# Mutating a nanobody against acylphosphatase

A lysine on a strand of the target, an acylphosphatase from Bacteroidota, offers a binder three things: a positive charge, a long hydrocarbon stem and a backbone open to hydrogen bonding. All structures and binding outcomes here are computed predictions, and none comes from an assay.

Target: MEQTISITISGLVQGVYYRHSTKEKALELGISGVVKNLPDGNVHILATGTADQLDELVHWCKQGPPHAKVKSVDVENLERQVFMSFVIQRS

Starting nanobody: EVQLVESGGGLVQPGGSLRLSCAASGFTITKYTYIGWVRRAPGKGEELVARIYVGDSSTSYADSVKGRFTISADISKNTAYLQMNSLRVEDTAVYYCARLIENIATGSYDVAYWGQGTLVTVSS

Co-folded model of the target and the binder:
């Protein structure tokens, strides 16, 4: 059974290939959704997948790509949404 | 709108017990959620007395309350609790439920949302 979560990542997370690395990880896991940079410097993800897939994505988000310095990862459940693939959204 | 609504406060004698409840609305308590209880006593600042990470039920407590207070959460009721036993006059305070965000680098917590507060008075 698939569910949808919102993940907000804070820290030094823009300009370090965070969005690109997120897309690679999500496709590897079989997760659909979107990732984007927010004006406040955060990265935001909407992700749909199984509980196990989403757990793995959330764990990865706490580390991120090598040059990221993640401060926090905040997760909320949302009403289920359907996405065709996983894409990077330019604001 | 996000709300945290505390209940269960009141007047109790030293040595007594109270159970505080914190009903969440506008968000769902999940395995990813941190909930805490912060108290404010007259003439003192804020003290984070208890915190739970719901996913693994790991907890931490201020030294002032260890062994006497127990934090818990019930996802099915979207509610967190603080069981307060062996209450002392020094526990008199307004108790706030809080949704917390962990700072991964330091292990400290920021408050994302505050509850309304509930008064606990411990007096003979």
């Amino acid at each position: 059974m698939e569910q949808t979560i919102s993940i907000t990542i804070s820290g030094l997370v823009q300009g370090v290939y965070y969005r690109h690395s997120t897309k690679e990880k999500a496709l590897e896991l079989g997760i659909s959704g979107v990732v984007k940079n927010l004006p406040d410097g955060n990265v935001h993800i909407l992700a749909t997948g199984t509980a196990d897939q989403l757990d793995e994505l959330v764990h990865w988000c706490k580390q991120g790509p090598p040059h990221a310095k993640v401060k926090s990862v905040d997760v909320e459940n949302l009403e289920r949404q359907v996405f065709m693939s996983f894409v990077i959204q330019r604001s | 709108e996000v709300q945290l609504v505390e209940s269960g406060g009141g007047l109790v004698q030293p040595g007594g017990s109270l159970r505080l409840s914190c009903a969440a609305s506008g968000f769902t308590i999940t395995k990813y959620t941190y909930i805490g209880w912060v108290r404010r006593a007259p003439g003192k600042g804020e003290e984070l007395v208890a915190r739970i990470y719901v996913g693994d039920s790991s907890t931490s407590y201020a030294d002032s309350v260890k062994g006497r207070f127990t934090i818990s959460a019930d996802i099915s009721k979207n509610t967190a609790y603080l069981q307060m036993n062996s209450l002392r006059v020094e526990d008199t305070a307004v108790y706030y439920c809080a949704r917390l965000i962990e700072n991964i680098a330091t292990g400290s917590y920021d408050v994302a949302y505050w509850g309304q507060g509930t008064l606990v008075t411990v007096s003979s």

That lysine is K71. From the binder's CDR3 loop, N103 and I104 rest against it, while R99 pairs with target D74 and E76. From CDR1, K31 and Y32 meet D55 on a target helix. Numbering is sequential along each chain. Each design mutates the working design, the best nanobody so far, and is compared with it.

## Design 1: I101Y and I104F

Mutating I to Y at position 101 and I to F at position 104 is predicted to be very harmful. Originally, I101 lies against target D74, and I104 against target K62, K71 and S72. Aromatic rings may be too bulky here, though the mutant cannot be placed reliably.

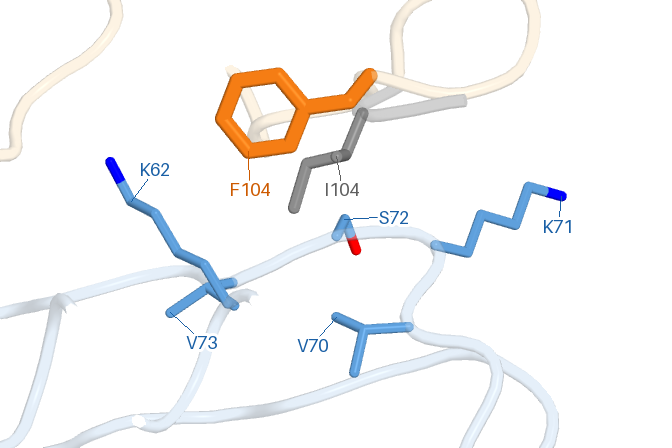
I to F at position 104 beside target K62, K71 and S72, with the old side chain gray, the new one orange and target residues blue. Dashes in these pictures mark polar contacts in a single prediction; some don't hold up in repeat predictions, and the text doesn't count them.

## Design 2: R99F and E102T

R to F at position 99, with E to T at position 102, is predicted to be very harmful. The new binding geometry is uncertain, but phenylalanine cannot reproduce arginine's salt bridges to target D74 and E76. Binder E102 only grazes the target, making position 99 the likelier cause.

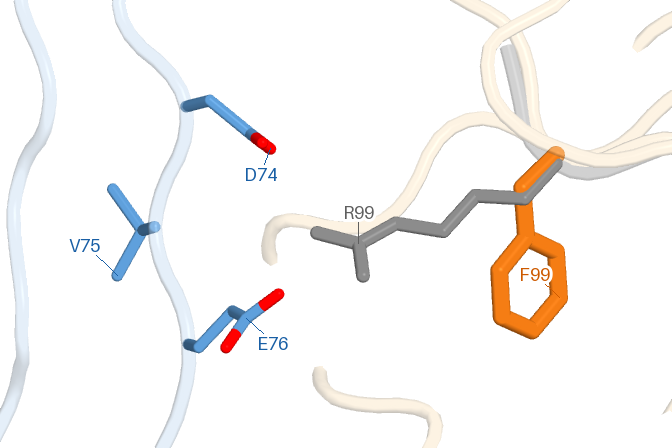
R to F at position 99, overlaid on the working design's pose, near target D74, V75 and E76.

## Design 3: I101H and I104W

Together, I to H at position 101 and I to W at position 104 are predicted to be strongly harmful. Rings again replace the branched side chains lying along the target strand. Poor fit is plausible, with no dependable model to confirm it.

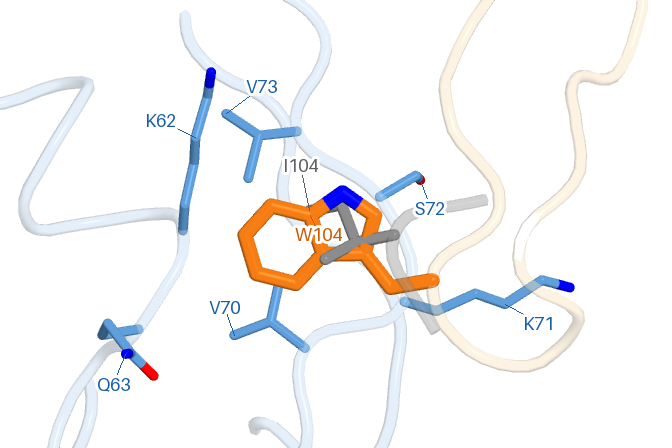
I to W at position 104, near target K62, K71 and S72.

## Design 4: K31E and I104L

This design changes K to E at position 31 and I to L at position 104, a pair predicted to be harmful. Its contacts are unresolved. Glutamate would turn the salt bridge with target D55 into repulsion, and leucine's different branching may disturb packing on target K71.

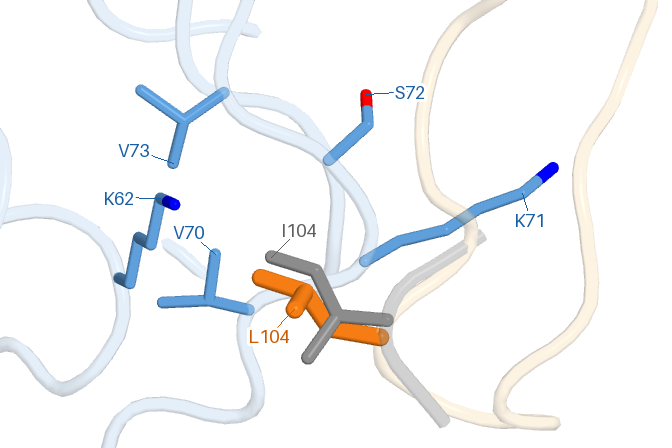
I to L at position 104, beside target K62, K71 and S72.

## Design 5: T30V and Y32R

In CDR1, T to V at position 30 plus Y to R at position 32 is predicted to be harmful. Binder T30 touches target N77, while Y32 hydrogen-bonds to target D55 and covers V58 and V75. Arginine probably suits those valines less well, although no reliable complex emerges.

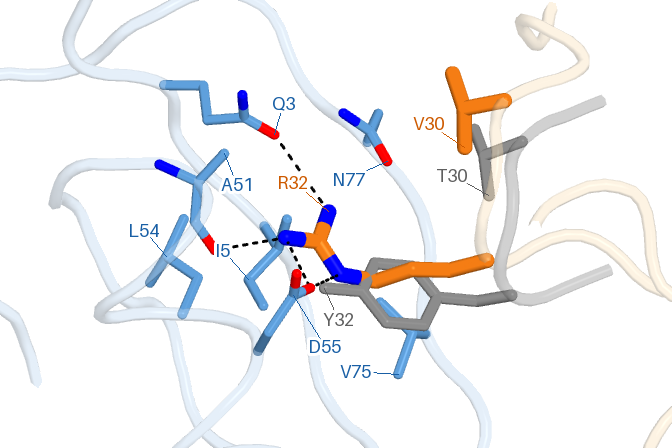
Y to R at position 32 and T to V at position 30, near target D55, V75 and N77.

## Design 6: T28H and T30S

T to H at position 28 and T to S at position 30 are predicted to be helpful together. Serine hydrogen-bonds to target N77, where threonine only packed, and histidine brushes the same residue from a position that had no stable contact. Losing a methyl group may let the hydroxyl turn toward the amide. Both mutations enter the working design.

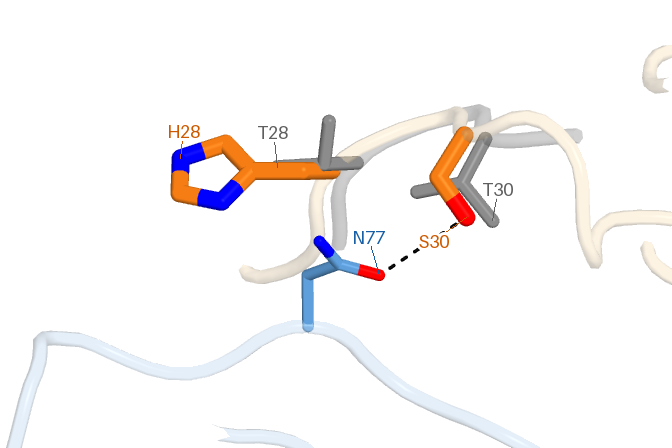
T to S at position 30 and T to H at position 28, beside target N77.

## Design 7: F27L and D110R

Combining F to L at position 27 with D to R at position 110 is predicted to be very harmful. The original residues only skim target E76 and K71, respectively, and the mutant's placement is uncertain, so contacts explain little. Arginine might repel target K71.

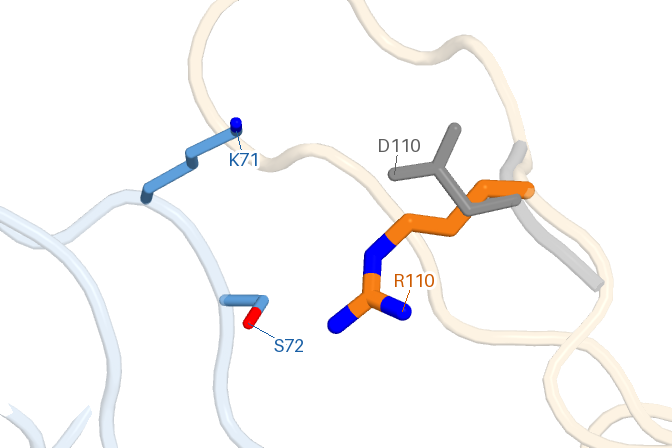
D to R at position 110, near target K71 and S72.

## Design 8: Y32F and E102F

For Y to F at position 32 with E to F at position 102, the effect is predicted to be strongly harmful. No trustworthy pose results. Phenylalanine lacks the hydroxyl that bonds to target D55, and the second mutation removes a negative charge near target K71.

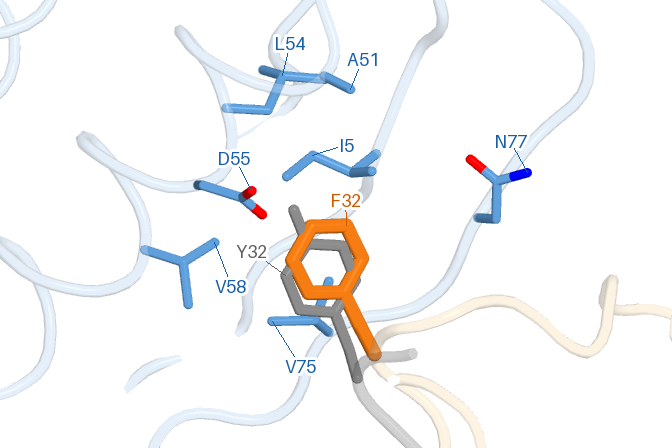
Y to F at position 32, among target D55, V58 and V75.

## Design 9: S30N and Y32F

S to N at position 30, alongside Y to F at position 32, is predicted to be very harmful. Both hydroxyls that bond to target N77 and D55 disappear, and the complex is poorly defined. Two losses sharing F32 suggest that tyrosine's hydroxyl matters, though neither isolates it.

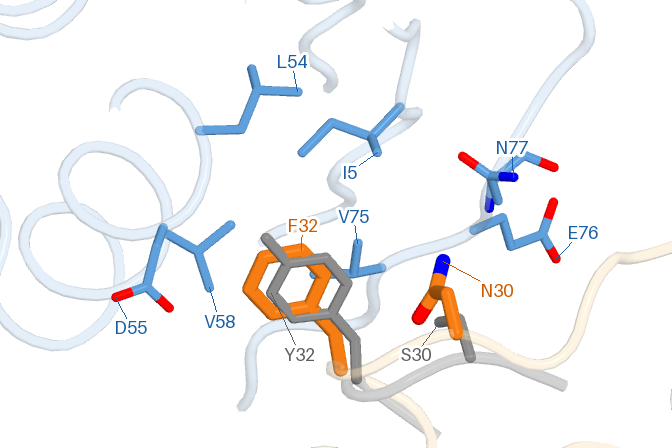
Y to F at position 32 and S to N at position 30, near target D55, V58 and N77.

## Design 10: F27K and R99H

Changing F to K at position 27 and R to H at position 99 is predicted to be harmful. Binder K27 gains salt bridges to target D74 and E76, but H99 loses arginine's bridge to target D74 and its hydrogen bond to the V75 backbone. A charge supplied from CDR1 apparently cannot compensate.

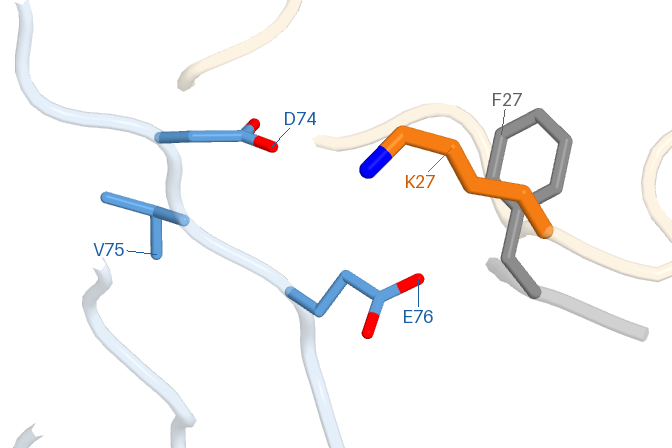
F to K at position 27, facing target D74, V75 and E76.

## Design 11: G26K and R99H

G to K at position 26 with R to H at position 99 is predicted to be harmful. Lysine loses glycine's faint contact with target E76, and histidine hardly reaches target D74. Being shorter and mostly neutral, histidine is probably a poor partner for these acids.

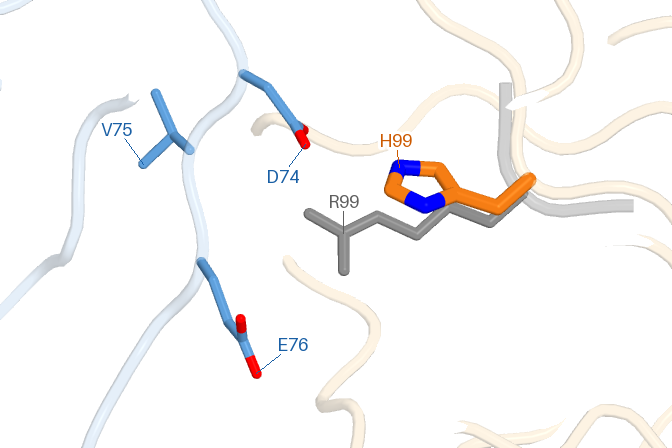
R to H at position 99, near target D74, V75 and E76.

## Design 12: K31R and A105E

The pairing of K to R at position 31 and A to E at position 105 is predicted to be helpful. Arginine keeps the salt bridge to target D55, against which binder Y32 now also packs. Glutamate lies along target K71, which alanine scarcely reached, so length and opposite charge may both contribute. Both mutations are carried forward.

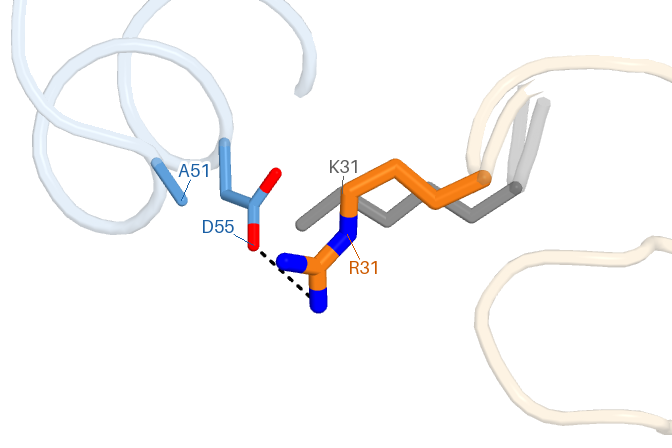
K to R at position 31, beside target A51 and D55.

## Design 13: R99T and E102I

Mutating R to T at position 99 and E to I at position 102 is predicted to be very harmful. The new contacts cannot be read with confidence. Short, neutral threonine cannot form the salt bridge to target D74, and isoleucine removes an acid near target K62 and K71.

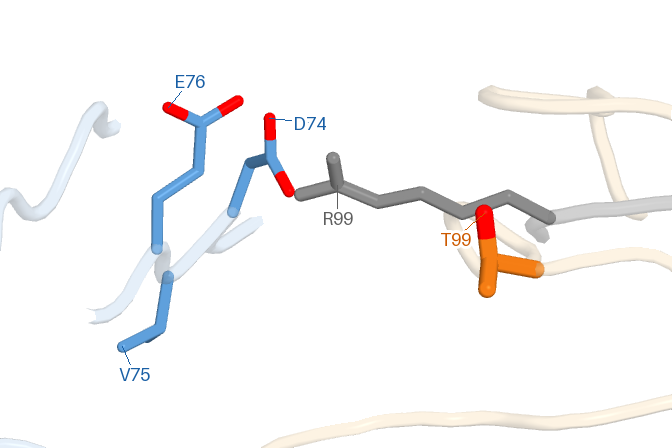
R to T at position 99, near target D74, V75 and E76.

## Design 14: E105Y and T106D

E to Y at position 105 with T to D at position 106 is predicted to be harmless, leaving binding about the same. Tyrosine extends the packing from target K71 to K69 and V70, binder R31 gains contact with target A51, and position 106 stays disengaged. Losing glutamate's charge may offset these gains. The working design is unchanged.

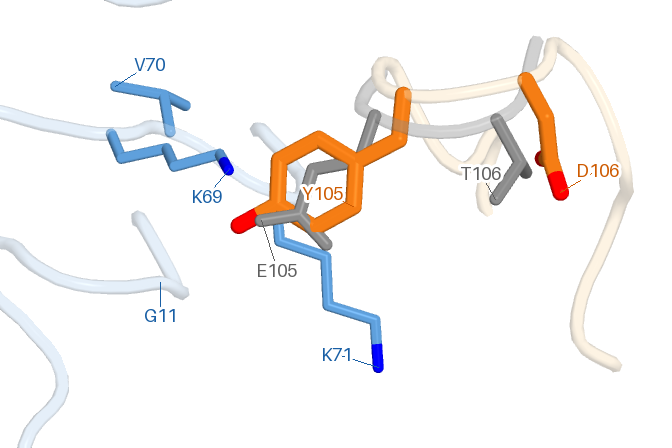
E to Y at position 105 and T to D at position 106, with target G11, K69, V70 and K71.

## Design 15: R31M and R99K

Together, R to M at position 31 and R to K at position 99 are predicted to be harmful. Methionine gives up the salt bridge to target D55, and binder Y32 stops packing there. Lysine bridges target D74 and E76 but drops the V75 backbone bond. The loss around target D55 seems the likelier cause.

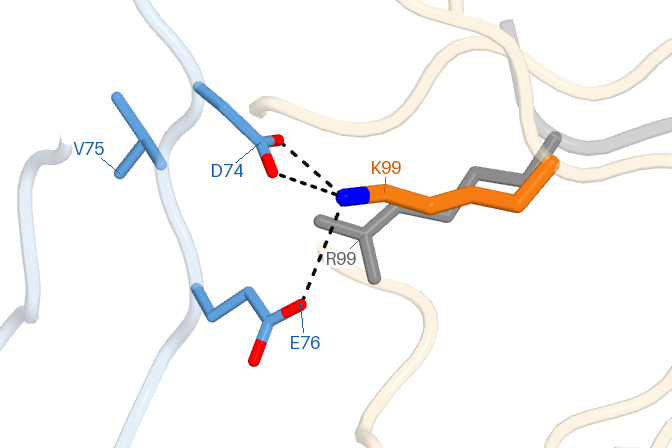
R to K at position 99, facing target D74, V75 and E76.

## Design 16: Y32R and I104W

Y to R at position 32 plus I to W at position 104 is predicted to be strongly harmful. Arginine bonds to target Q3, A51 and D55, and tryptophan adds packing on target V70 and V73. However, packing on target V58 disappears, as does binder R99's bond to the target V75 backbone. Added contacts apparently need not mean better fit.

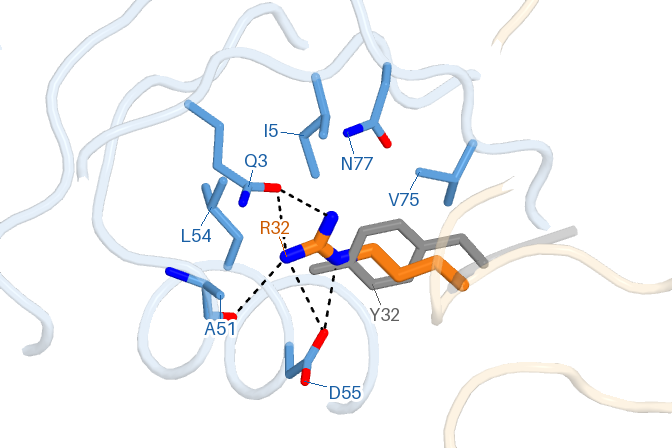
Y to R at position 32, among target Q3, A51, D55 and V75.

## Design 17: R99K and E105W

Combining R to K at position 99 with E to W at position 105 is predicted to be helpful. Lysine trades the target V75 backbone bond for a bridge to E76, keeping D74. Tryptophan spreads beyond target K71 over G11, K69 and V70, and hydrogen-bonds to the V70 backbone. Its broad ring plausibly suits the lysine stems.

Elsewhere, binder H28 settles against target N77 and R31 bonds to target Q3 and A51, while I104 leaves target S72. Both mutations are kept, and neither can be credited alone.

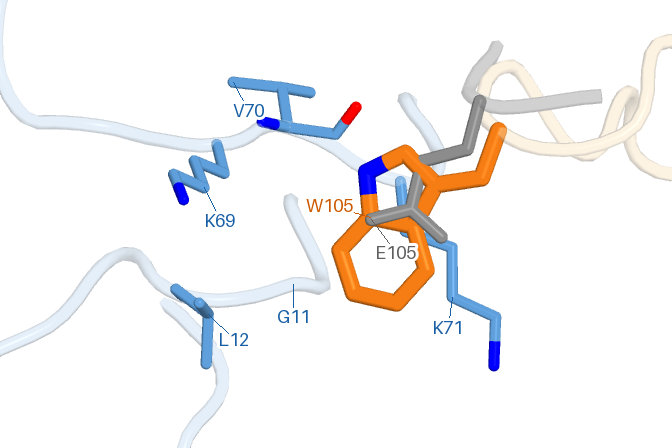
E to W at position 105, beside target G11, L12, K69, V70 and K71.

## What the target wants from a binder

Design 17 is the best overall, predicted to bind far better than the start, with a confidently modelled interface. It differs from the start by H28, S30, R31, K99 and W105.

Final nanobody: EVQLVESGGGLVQPGGSLRLSCAASGFHISRYTYIGWVRRAPGKGEELVARIYVGDSSTSYADSVKGRFTISADISKNTAYLQMNSLRVEDTAVYYCAKLIENIWTGSYDVAYWGQGTLVTVSS

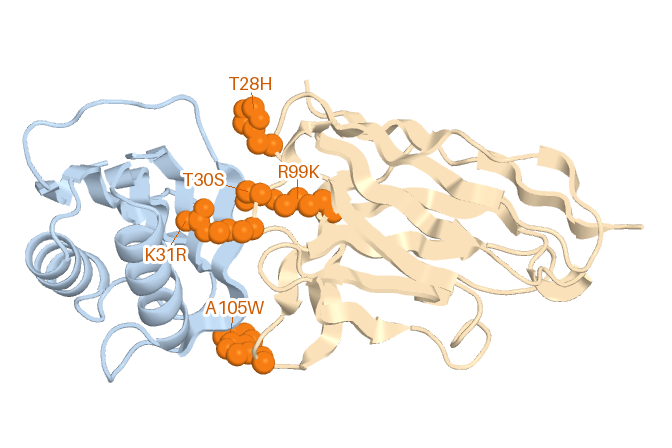
The final complex, with the target pale blue, the binder pale orange and side chains that differ from the start as orange spheres.

Because the mutations come in pairs, preferences at single positions are inferences. In CDR1, the predictions favor a positive charge at 31 for target D55, and tyrosine at 32 to bond to that acid while covering target V58 and V75. Serine at 30 and histidine at 28 suit target N77.

In CDR3, they favor a long, positive side chain at 99 for target D74 and E76, the latter also held by binder Y113. They also favor isoleucines at 101 and 104 along the target strand, and tryptophan at 105 across target K69 to K71.

The predictions argue against removing the charge at 31 or 99, replacing the tyrosine at 32, or putting rings at 101 and 104.